Scientist: The target is a DUF3634 domain-containing protein from Vibrionaceae, possibly just one domain of it. Its sequence is: MEYFLAGSFIALFAYLFIDRPILLIKFKDGRLLKKKGKIPHGFLHDCEEINKRTPVNGTIKVYRNRFTPAKLVLSKGIDHKVQQRIRNVFPYKSFK

The starting binder is an antibody Fv: VH: EVQLVQSGAEVKKPGASVKVSCKASGYGSTSSIAHWVRQAPGQGLEWMGRINLYDGITNYAQKFQGRVTMTRDTSISTAYMELSRLRSDDTAVYYCARLEGDYWGQGTLVTVSS VL: QSVLTQPPSVSEAPRQRVTISCSGSSSNFEDEDVHWYQQLPGKAPKLLIYYDNQRAAGVSDRFSGSKSGTSASLAISGLQSEDEADYYCAAEFLKTGHYVFGGGTKLTVL

In silico complex, binder last:
Amino acid sequence: MEYFLAGSFIALFAYLFIDRPILLIKFKDGRLLKKKGKIPHGFLHDCEEINKRTPVNGTIKVYRNRFTPAKLVLSKGIDHKVQQRIRNVFPYKSFK
Amino acid sequence: EVQLVQSGAEVKKPGASVKVSCKASGYGSTSSIAHWVRQAPGQGLEWMGRINLYDGITNYAQKFQGRVTMTRDTSISTAYMELSRLRSDDTAVYYCARLEGDYWGQGTLVTVSS
Amino acid sequence: QSVLTQPPSVSEAPRQRVTISCSGSSSNFEDEDVHWYQQLPGKAPKLLIYYDNQRAAGVSDRFSGSKSGTSASLAISGLQSEDEADYYCAAEFLKTGHYVFGGGTKLTVL
Repeated sequence: MEYFLAGSFIALFAYLFIDRPILLIKFKDGRLLKKKGKIPHGFLHDCEEINKRTPVNGTIKVYRNRFTPAKLVLSKGIDHKVQQRIRNVFPYKSFK
Repeated sequence: EVQLVQSGAEVKKPGASVKVSCKASGYGSTSSIAHWVRQAPGQGLEWMGRINLYDGITNYAQKFQGRVTMTRDTSISTAYMELSRLRSDDTAVYYCARLEGDYWGQGTLVTVSS
Repeated sequence: QSVLTQPPSVSEAPRQRVTISCSGSSSNFEDEDVHWYQQLPGKAPKLLIYYDNQRAAGVSDRFSGSKSGTSASLAISGLQSEDEADYYCAAEFLKTGHYVFGGGTKLTVL
């Protein structure tokens, strides 16, 4: 009884706090490999321009869930300057 | 290829305001960032600020903070720059630019004279 | 904001090489993007070099950029009379999205 209740509480707690991406853009070797979700046209355009000039080589994700505002998450393999170029074009107020 | 077309030249008196427009058309007109740069006669380029055309967030150079307002109308692909409390040393050509300066408008001469 | 220092003018003979310096005052200059612009008389600026050393589309390979420490340079080889222009460096401060232009350098081809 106790183990079932504890396991169920842990599972429910984990489910409630799992962040889910609402969009994803993936680049590798100068190519757009994958895009998922509804991506603002301006942001996609600007990310493609950044990638064309200096390869991004990684993933760009936006998370939004019931408890937190939307946030931009960039994979660690992306160069730090390229990450900041992406942040500088992200339309923070377009995600509500 | 993007074309940036700016509004026409203006003559203003000190203390007035001016609002310059910059309309984008063509390939790449969906880029997010518009910059405003001015150049006084015989002087260098001076960055005034930028706006993200999709969410309206602005970043102004400290020199213009409190006098400049950058806005946009996404329905007509147009960015605006308004400079208030004009003085004679605001006489300059005002440029809009997109991306990292890949595309520039033709410039708008604003003359401030008494 | 940081100040970018350029020489007010440089000159060199046709077919020779010239460099134009751009010095930042910040120890974080390596964390900034440097861009270079050409402005022909009476014209809007034109992008030559972005991200320190990348040539813009359609720009001749006679133009090259570099950055080291607190300094950046634009080099122009095989000078031609049509290279007479004003040249500006700009630093893009990636953390803030701000730009600062250098004072500009007038290039004369003797």

Where is the site?

Colleague: It spans two largely helical stretches of the target, P40 to T54 and K81 to S94. The structures and binding effects we discuss are predicted, not measured. Binder residues carry H: or L: for the heavy or light chain, each numbered sequentially. Target residues have no prefix.

Scientist: Tell me if the first round, E to D at position L:32 with Y to S at position L:99, compromises binding.

Colleague: No, predicted binding is intact. L:32 hydrogen-bonds to K81 through its backbone, which either acid can do, and neither residue at L:99 holds a lasting contact. The starting sequence remains the working design.

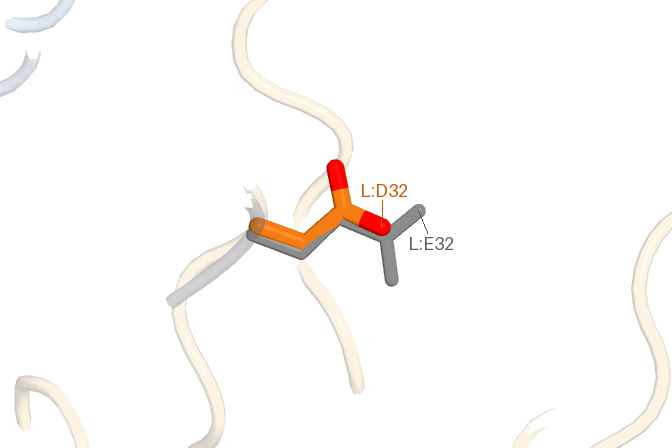
E to D at position L:32, old side chain gray and new orange, with no target residue (blue in other close-ups) near enough to draw. The close-ups each come from a single predicted structure, whose polar contacts are dashed; some don't hold up in repeat predictions, and the text doesn't count them.

Scientist: Does the variant with L to Y at position H:99 bind less well than the working design?

Colleague: Yes, far less well by prediction, so it is dropped. Leucine only grazes D46, E49 and R53, and with tyrosine no reliable binding arrangement emerges. The ring may be too bulky here.

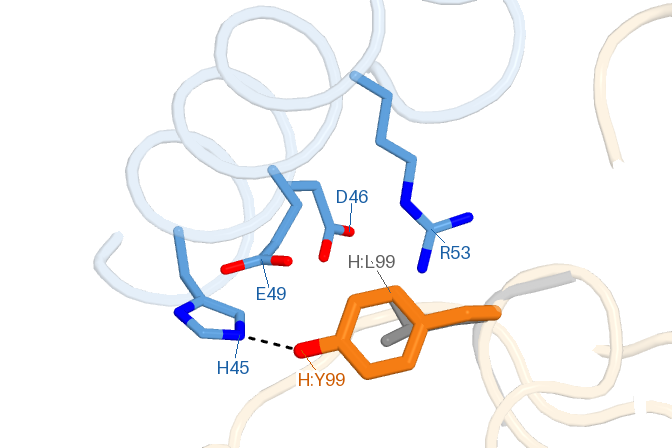
L to Y at position H:99, with target H45, D46, E49 and R53.

Scientist: Does D to Y at position H:55 make a better or a worse binder?

Colleague: A far worse one, as modelled. Aspartate rests against P91 and K93 and hydrogen-bonds to the backbone of Y92 and K93. The variant's placement is uncertain, perhaps because a large ring cannot reproduce those bonds. Aspartate stays.

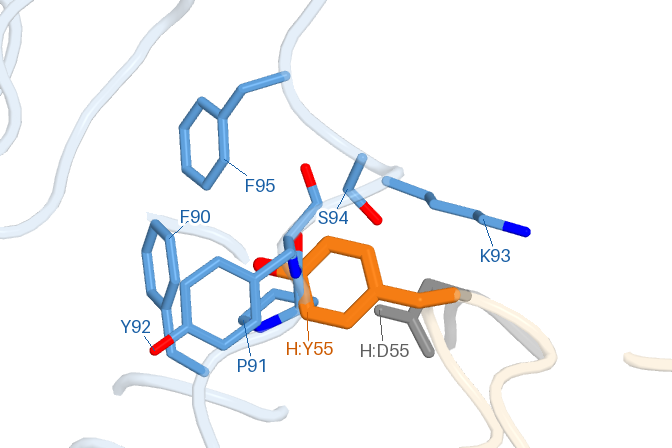
D to Y at position H:55, laid onto the earlier pose, with target F90 through F95.

Scientist: Do N to V at position H:52 and I to D at position H:57 make the binder stickier?

Colleague: No, it is predicted to be far less sticky, with no dependable pose, and both are discarded. Valine cannot supply asparagine's side-chain hydrogen bond to the V89 backbone, and aspartate lacks the nonpolar surface isoleucine lays against K93. Either could be responsible.

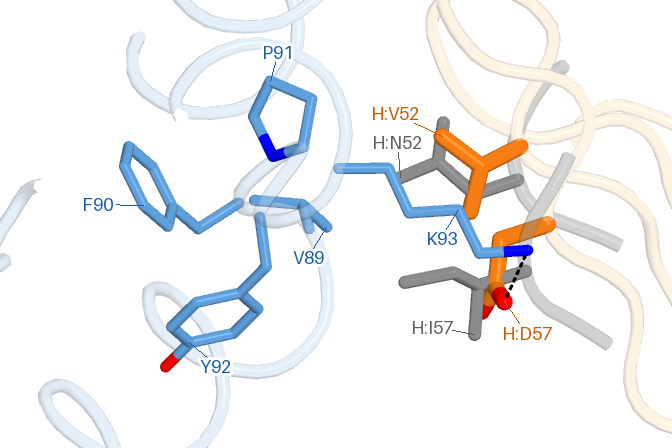
N to V at position H:52 and I to D at position H:57, with target V89 through K93.

Scientist: Tell me if L to Q at position H:99 compromises binding.

Colleague: No, computed binding is about the same. Glutamine brushes E49 and R53 as leucine does, trading D46 for H45, while the H:Y54 backbone gains a hydrogen bond to S94. Size may matter more than polarity here. The working design keeps leucine.

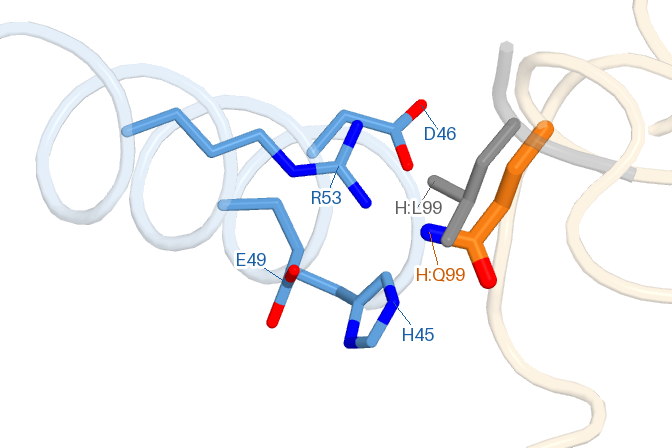
L to Q at position H:99, with target H45, D46, E49 and R53.

Scientist: With D to L at position H:55, does it bind less well?

Colleague: Yes, predicted binding is far weaker, and the complex is unresolved. Leucine is near aspartate's size, which suggests that the missing polar group matters, beyond any bulk. It is not kept.

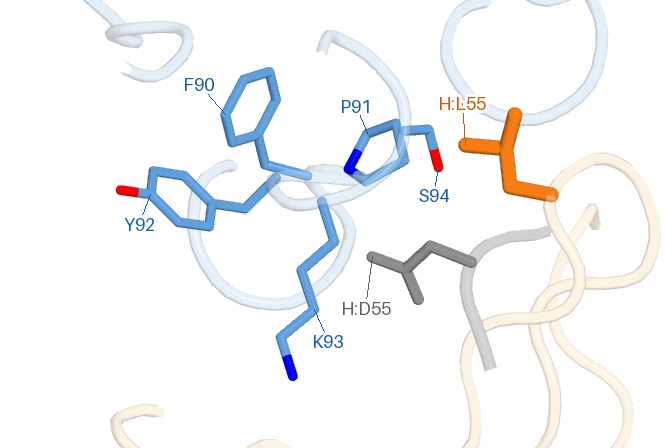
D to L at position H:55, with target F90 through S94.

Scientist: Is the binder better or worse with G to T at position L:97?

Colleague: Better, by prediction, and this becomes the working design. Glycine scarcely reaches N88, whereas threonine has a side chain to set against it. That added surface seems to outweigh a lost salt bridge between L:D52 and K81. The H:Y54 backbone also gains a hydrogen bond to S94.

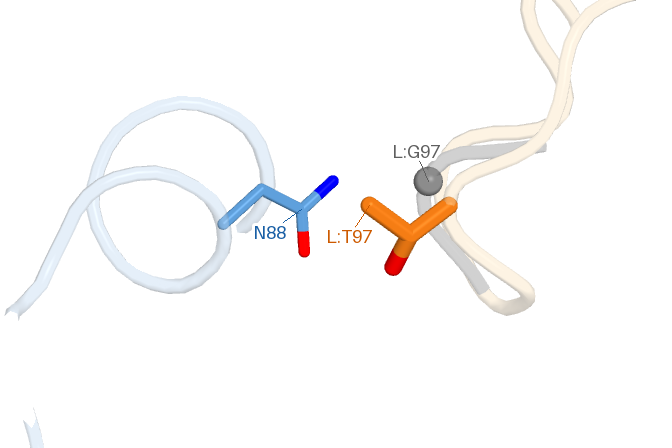
G to T at position L:97, with target N88.

Scientist: Do D to W at position H:55 and D to Y at position L:33 make it stickier?

Colleague: No, far less sticky in the model, so neither is kept. Tryptophan lies against P40, P91 and S94 without aspartate's bonds to the target backbone. Tyrosine leans on K81 but forfeits salt bridges to K81 and R85. The binder shifts, gaining contacts that include an H:E100 bridge to R85, while H:S32 loses hydrogen bonds to G42 and D46. The two substitutions' effects cannot be separated.

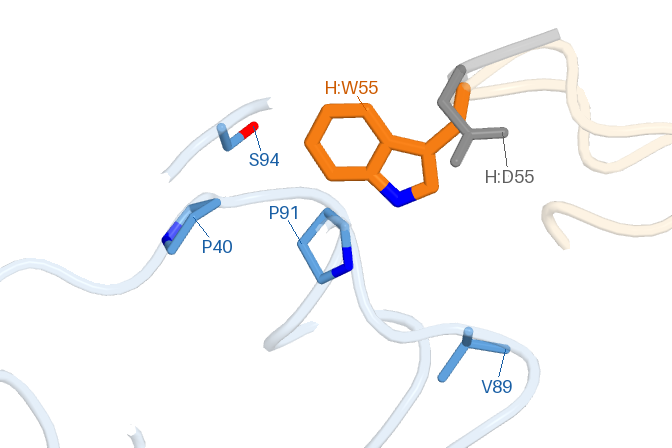
D to W at position H:55, the old binder laid onto the new pose, with target P40, V89, P91 and S94.

Scientist: Tell me if binding is compromised by D to I at position H:55, D to E at position H:102 and K to T at position L:95.

Colleague: Yes, predicted binding is badly compromised, with no trustworthy pose, and all are dropped. Beforehand, H:D102 forms a salt bridge with R53 and L:K95 skims Q84. Earlier rounds make the hydrogen bonds of H:D55 the main suspect, though this round cannot isolate them.

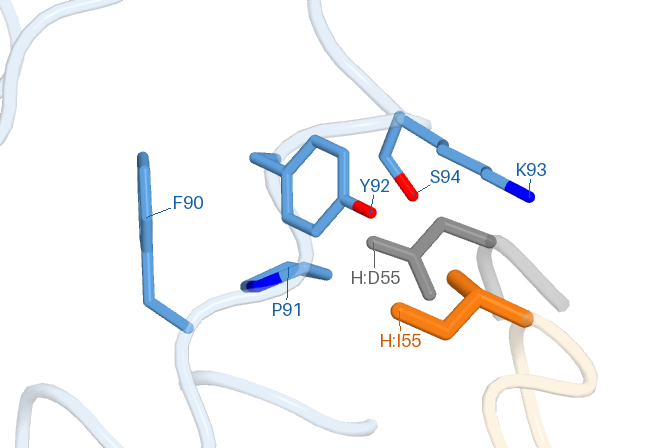
D to I at position H:55, with target F90 through S94.

Scientist: Does the variant with L to M at position L:94 bind less well?

Colleague: Yes, it is expected to, so leucine stays. Leucine sits against K81 and Q84, its backbone hydrogen-bonded to N88. Methionine meets Q84 and R85 without that bond, and bonds from H:T30 to H45 and H:S32 to G42 also disappear. The branched side chain may seat the loop better.

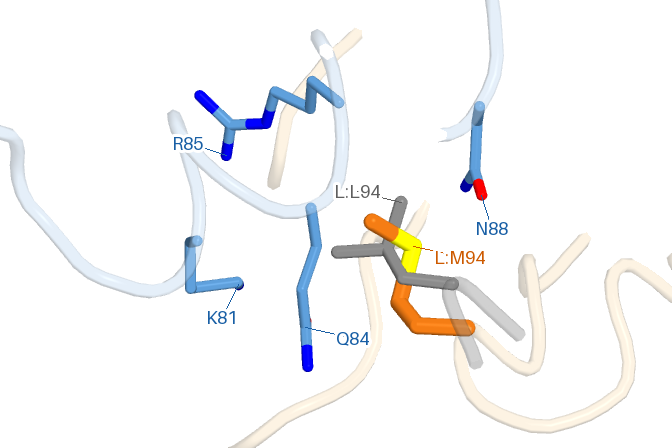
L to M at position L:94, with target K81, Q84, R85 and N88.

Scientist: On the current working design, does D to L at position H:55 give a better or a worse binder?

Colleague: Again a far worse one by prediction, with no settled placement, and it is discarded. L:T97 apparently cannot compensate for removing aspartate's bonds to Y92 and K93.

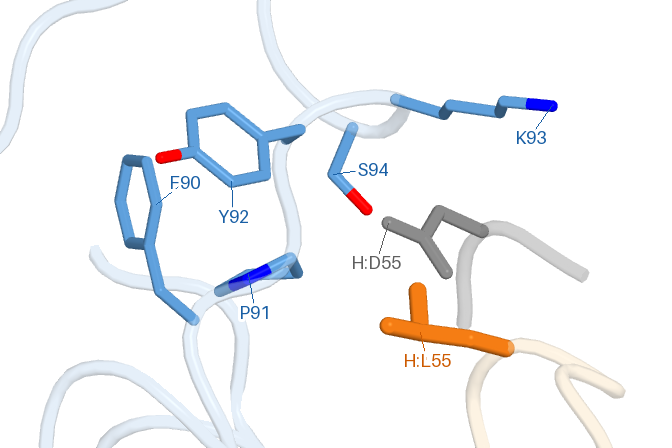
D to L at position H:55, with target F90 through S94.

Scientist: Does E to L at position H:100 make the binder stickier?

Colleague: Yes, stickier as computed, and it is carried forward. Both residues only graze R53, so the direct contact explains little. Elsewhere, H:S31 gains a hydrogen bond to D46, H:Y54 settles against P40, H:S32 trades its G42 bond for packing, and H:T30 loses its bond to H45. Shedding a negative charge may suit a helix bearing D46 and E49.

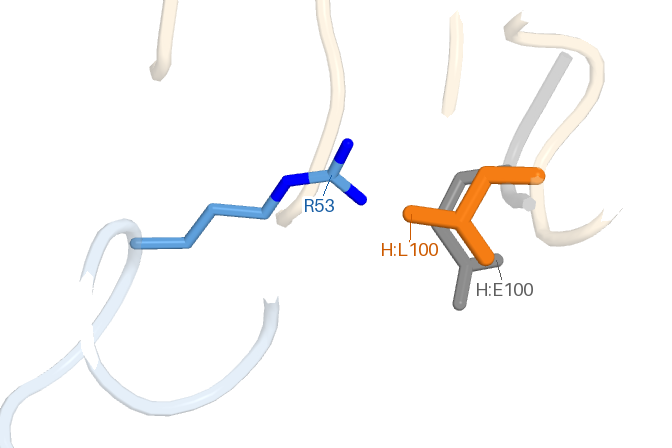
E to L at position H:100, with target R53.

Scientist: Tell me if S to G at position H:31 with Y to L at position L:51 compromises binding.

Colleague: It doesn't; predicted binding strengthens, and both join the working design. Glycine gives up serine's hydrogen bond to D46, while leucine covers R53 and R85 as tyrosine does. H:D102 no longer sits near the like-charged E49, possibly easing repulsion, though H:L99 loses its packing there. Neither substitution can be credited alone.

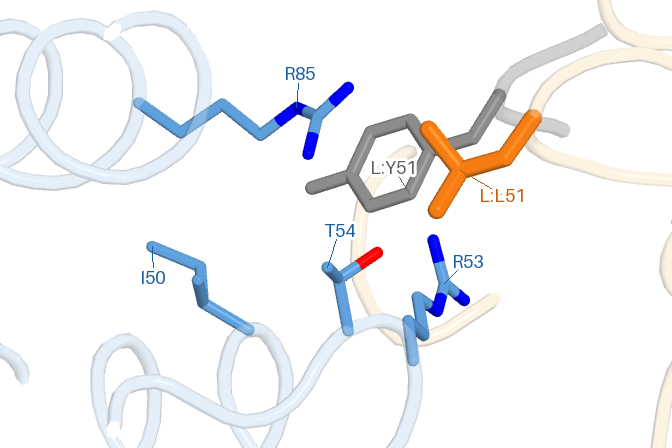
Y to L at position L:51, with target I50, R53, T54 and R85.

Scientist: Does it bind less well with T to G at position H:30, E to Y at position L:32 and F to S at position L:93?

Colleague: No, it is predicted to bind better, and all three are kept. Their own contacts are faint: H:30 now brushes D46 as well as H45, L:32 loses its slight touch on K81, and L:93 just reaches N88. Elsewhere, H:Y27 replaces H:S29 against H45 and hydrogen-bonds to E48, H:L100 meets I50, and L:D33 loses its K81 bridge. Glycine may let the heavy-chain loop rearrange, but its effect is not isolated.

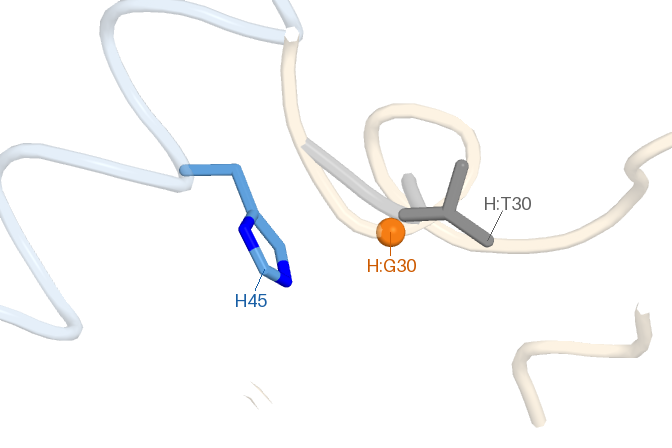
T to G at position H:30, with target H45.

Scientist: Does D to E at position L:33 make a better or a worse binder?

Colleague: Neither; modelled binding stays comparable, and aspartate remains. Both acids form a salt bridge with R85, whose long side chain probably accommodates either reach.

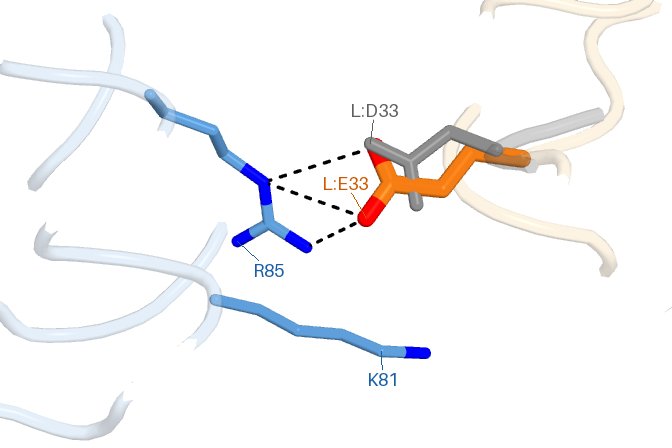
D to E at position L:33, with target K81 and R85.

Scientist: Do G to S at position H:31 and I to G at position H:57 make it stickier?

Colleague: No, less sticky by prediction, so both are dropped. Serine regains its bond to D46, but glycine leaves K93 almost untouched where isoleucine presses against it. H:Y27 also loses its hold on H45 and E48. Either loss could outweigh the recovered bond.

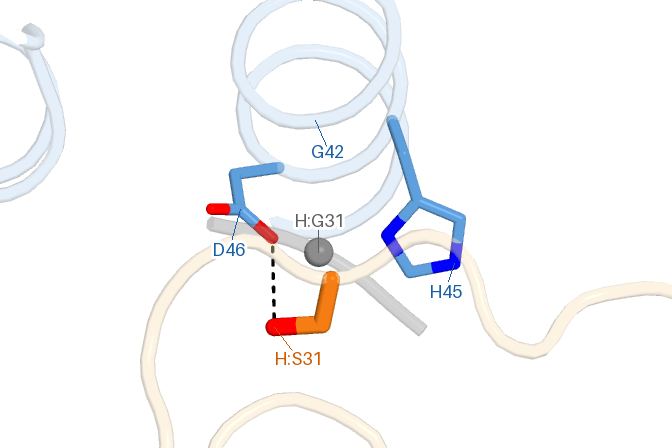
G to S at position H:31, with target G42, H45 and D46.

Scientist: Tell me if D to S at position L:33 compromises binding.

Colleague: Yes, severely in the prediction, and the binder cannot be placed reliably. Neutral serine cannot form the salt bridge with R85. Since glutamate is tolerated, charge seems to be what counts. Aspartate stays.

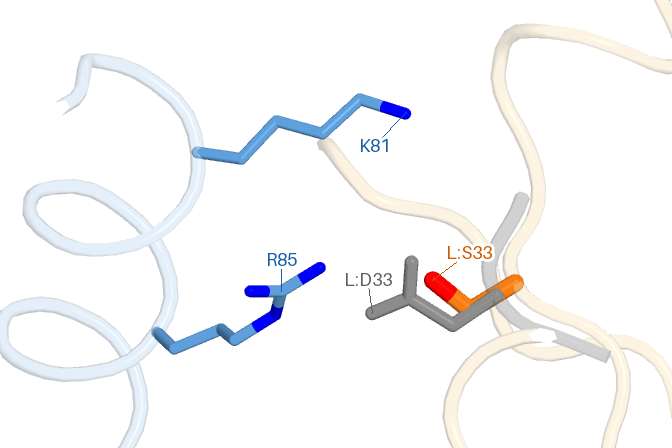
D to S at position L:33, laid onto the earlier pose, with target K81 and R85.

Scientist: Does the variant with S to E at position H:32 bind less well?

Colleague: Yes, far less well as computed, with no convincing pose, so serine stays. It nestles against G42 and hydrogen-bonds to D46 and the V89 backbone. Glutamate probably crowds that space and repels D46.

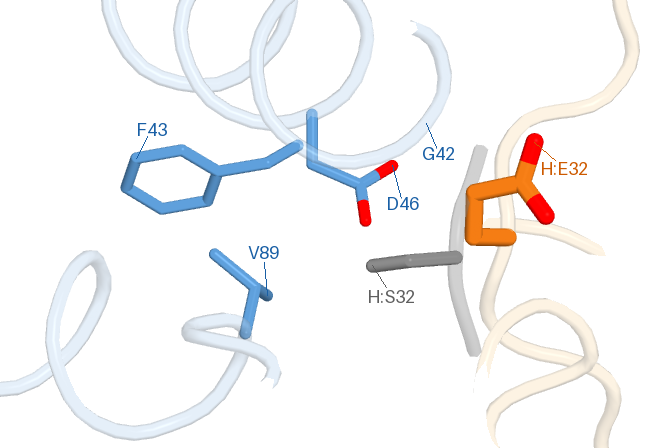
S to E at position H:32, with target G42, F43, D46 and V89.

Scientist: Which design is best overall?

Colleague: The working design, carrying H:G30, H:G31, H:L100, L:Y32, L:L51, L:S93 and L:T97. It is predicted to bind far better than the start, with a confidently modelled interface: VH: EVQLVQSGAEVKKPGASVKVSCKASGYGSGGSIAHWVRQAPGQGLEWMGRINLYDGITNYAQKFQGRVTMTRDTSISTAYMELSRLRSDDTAVYYCARLLGDYWGQGTLVTVSS VL: QSVLTQPPSVSEAPRQRVTISCSGSSSNFEDYDVHWYQQLPGKAPKLLIYLDNQRAAGVSDRFSGSKSGTSASLAISGLQSEDEADYYCAAESLKTTHYVFGGGTKLTVL

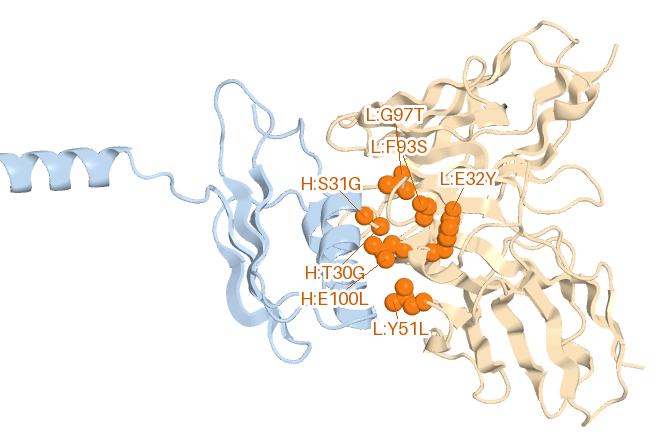
The final complex, target pale blue and binder pale orange, with side chains that differ from the start as orange spheres.

Scientist: What does this target want from a binder?

Colleague: The predictions favor three polar anchors: aspartate at H:55 for the Y92 and K93 backbone, a small serine at H:32 beside D46, and an acid at L:33 facing R85. H:R50 and H:N52 add hydrogen bonds to the N88 and V89 backbone, though neither is tested alone.

Around these, they favor threonine at L:97 against N88, leucine at L:94 against K81 and R85, and leucine at H:100 along D46, E49, I50 and R53. Glycines at H:30 and H:31, leucine at L:51 and isoleucine at H:57 have support only from combined substitutions.

They disfavor hydrophobic or aromatic replacements at H:55, tyrosine at H:99, methionine at L:94, glutamate at H:32 and losing the charge at L:33.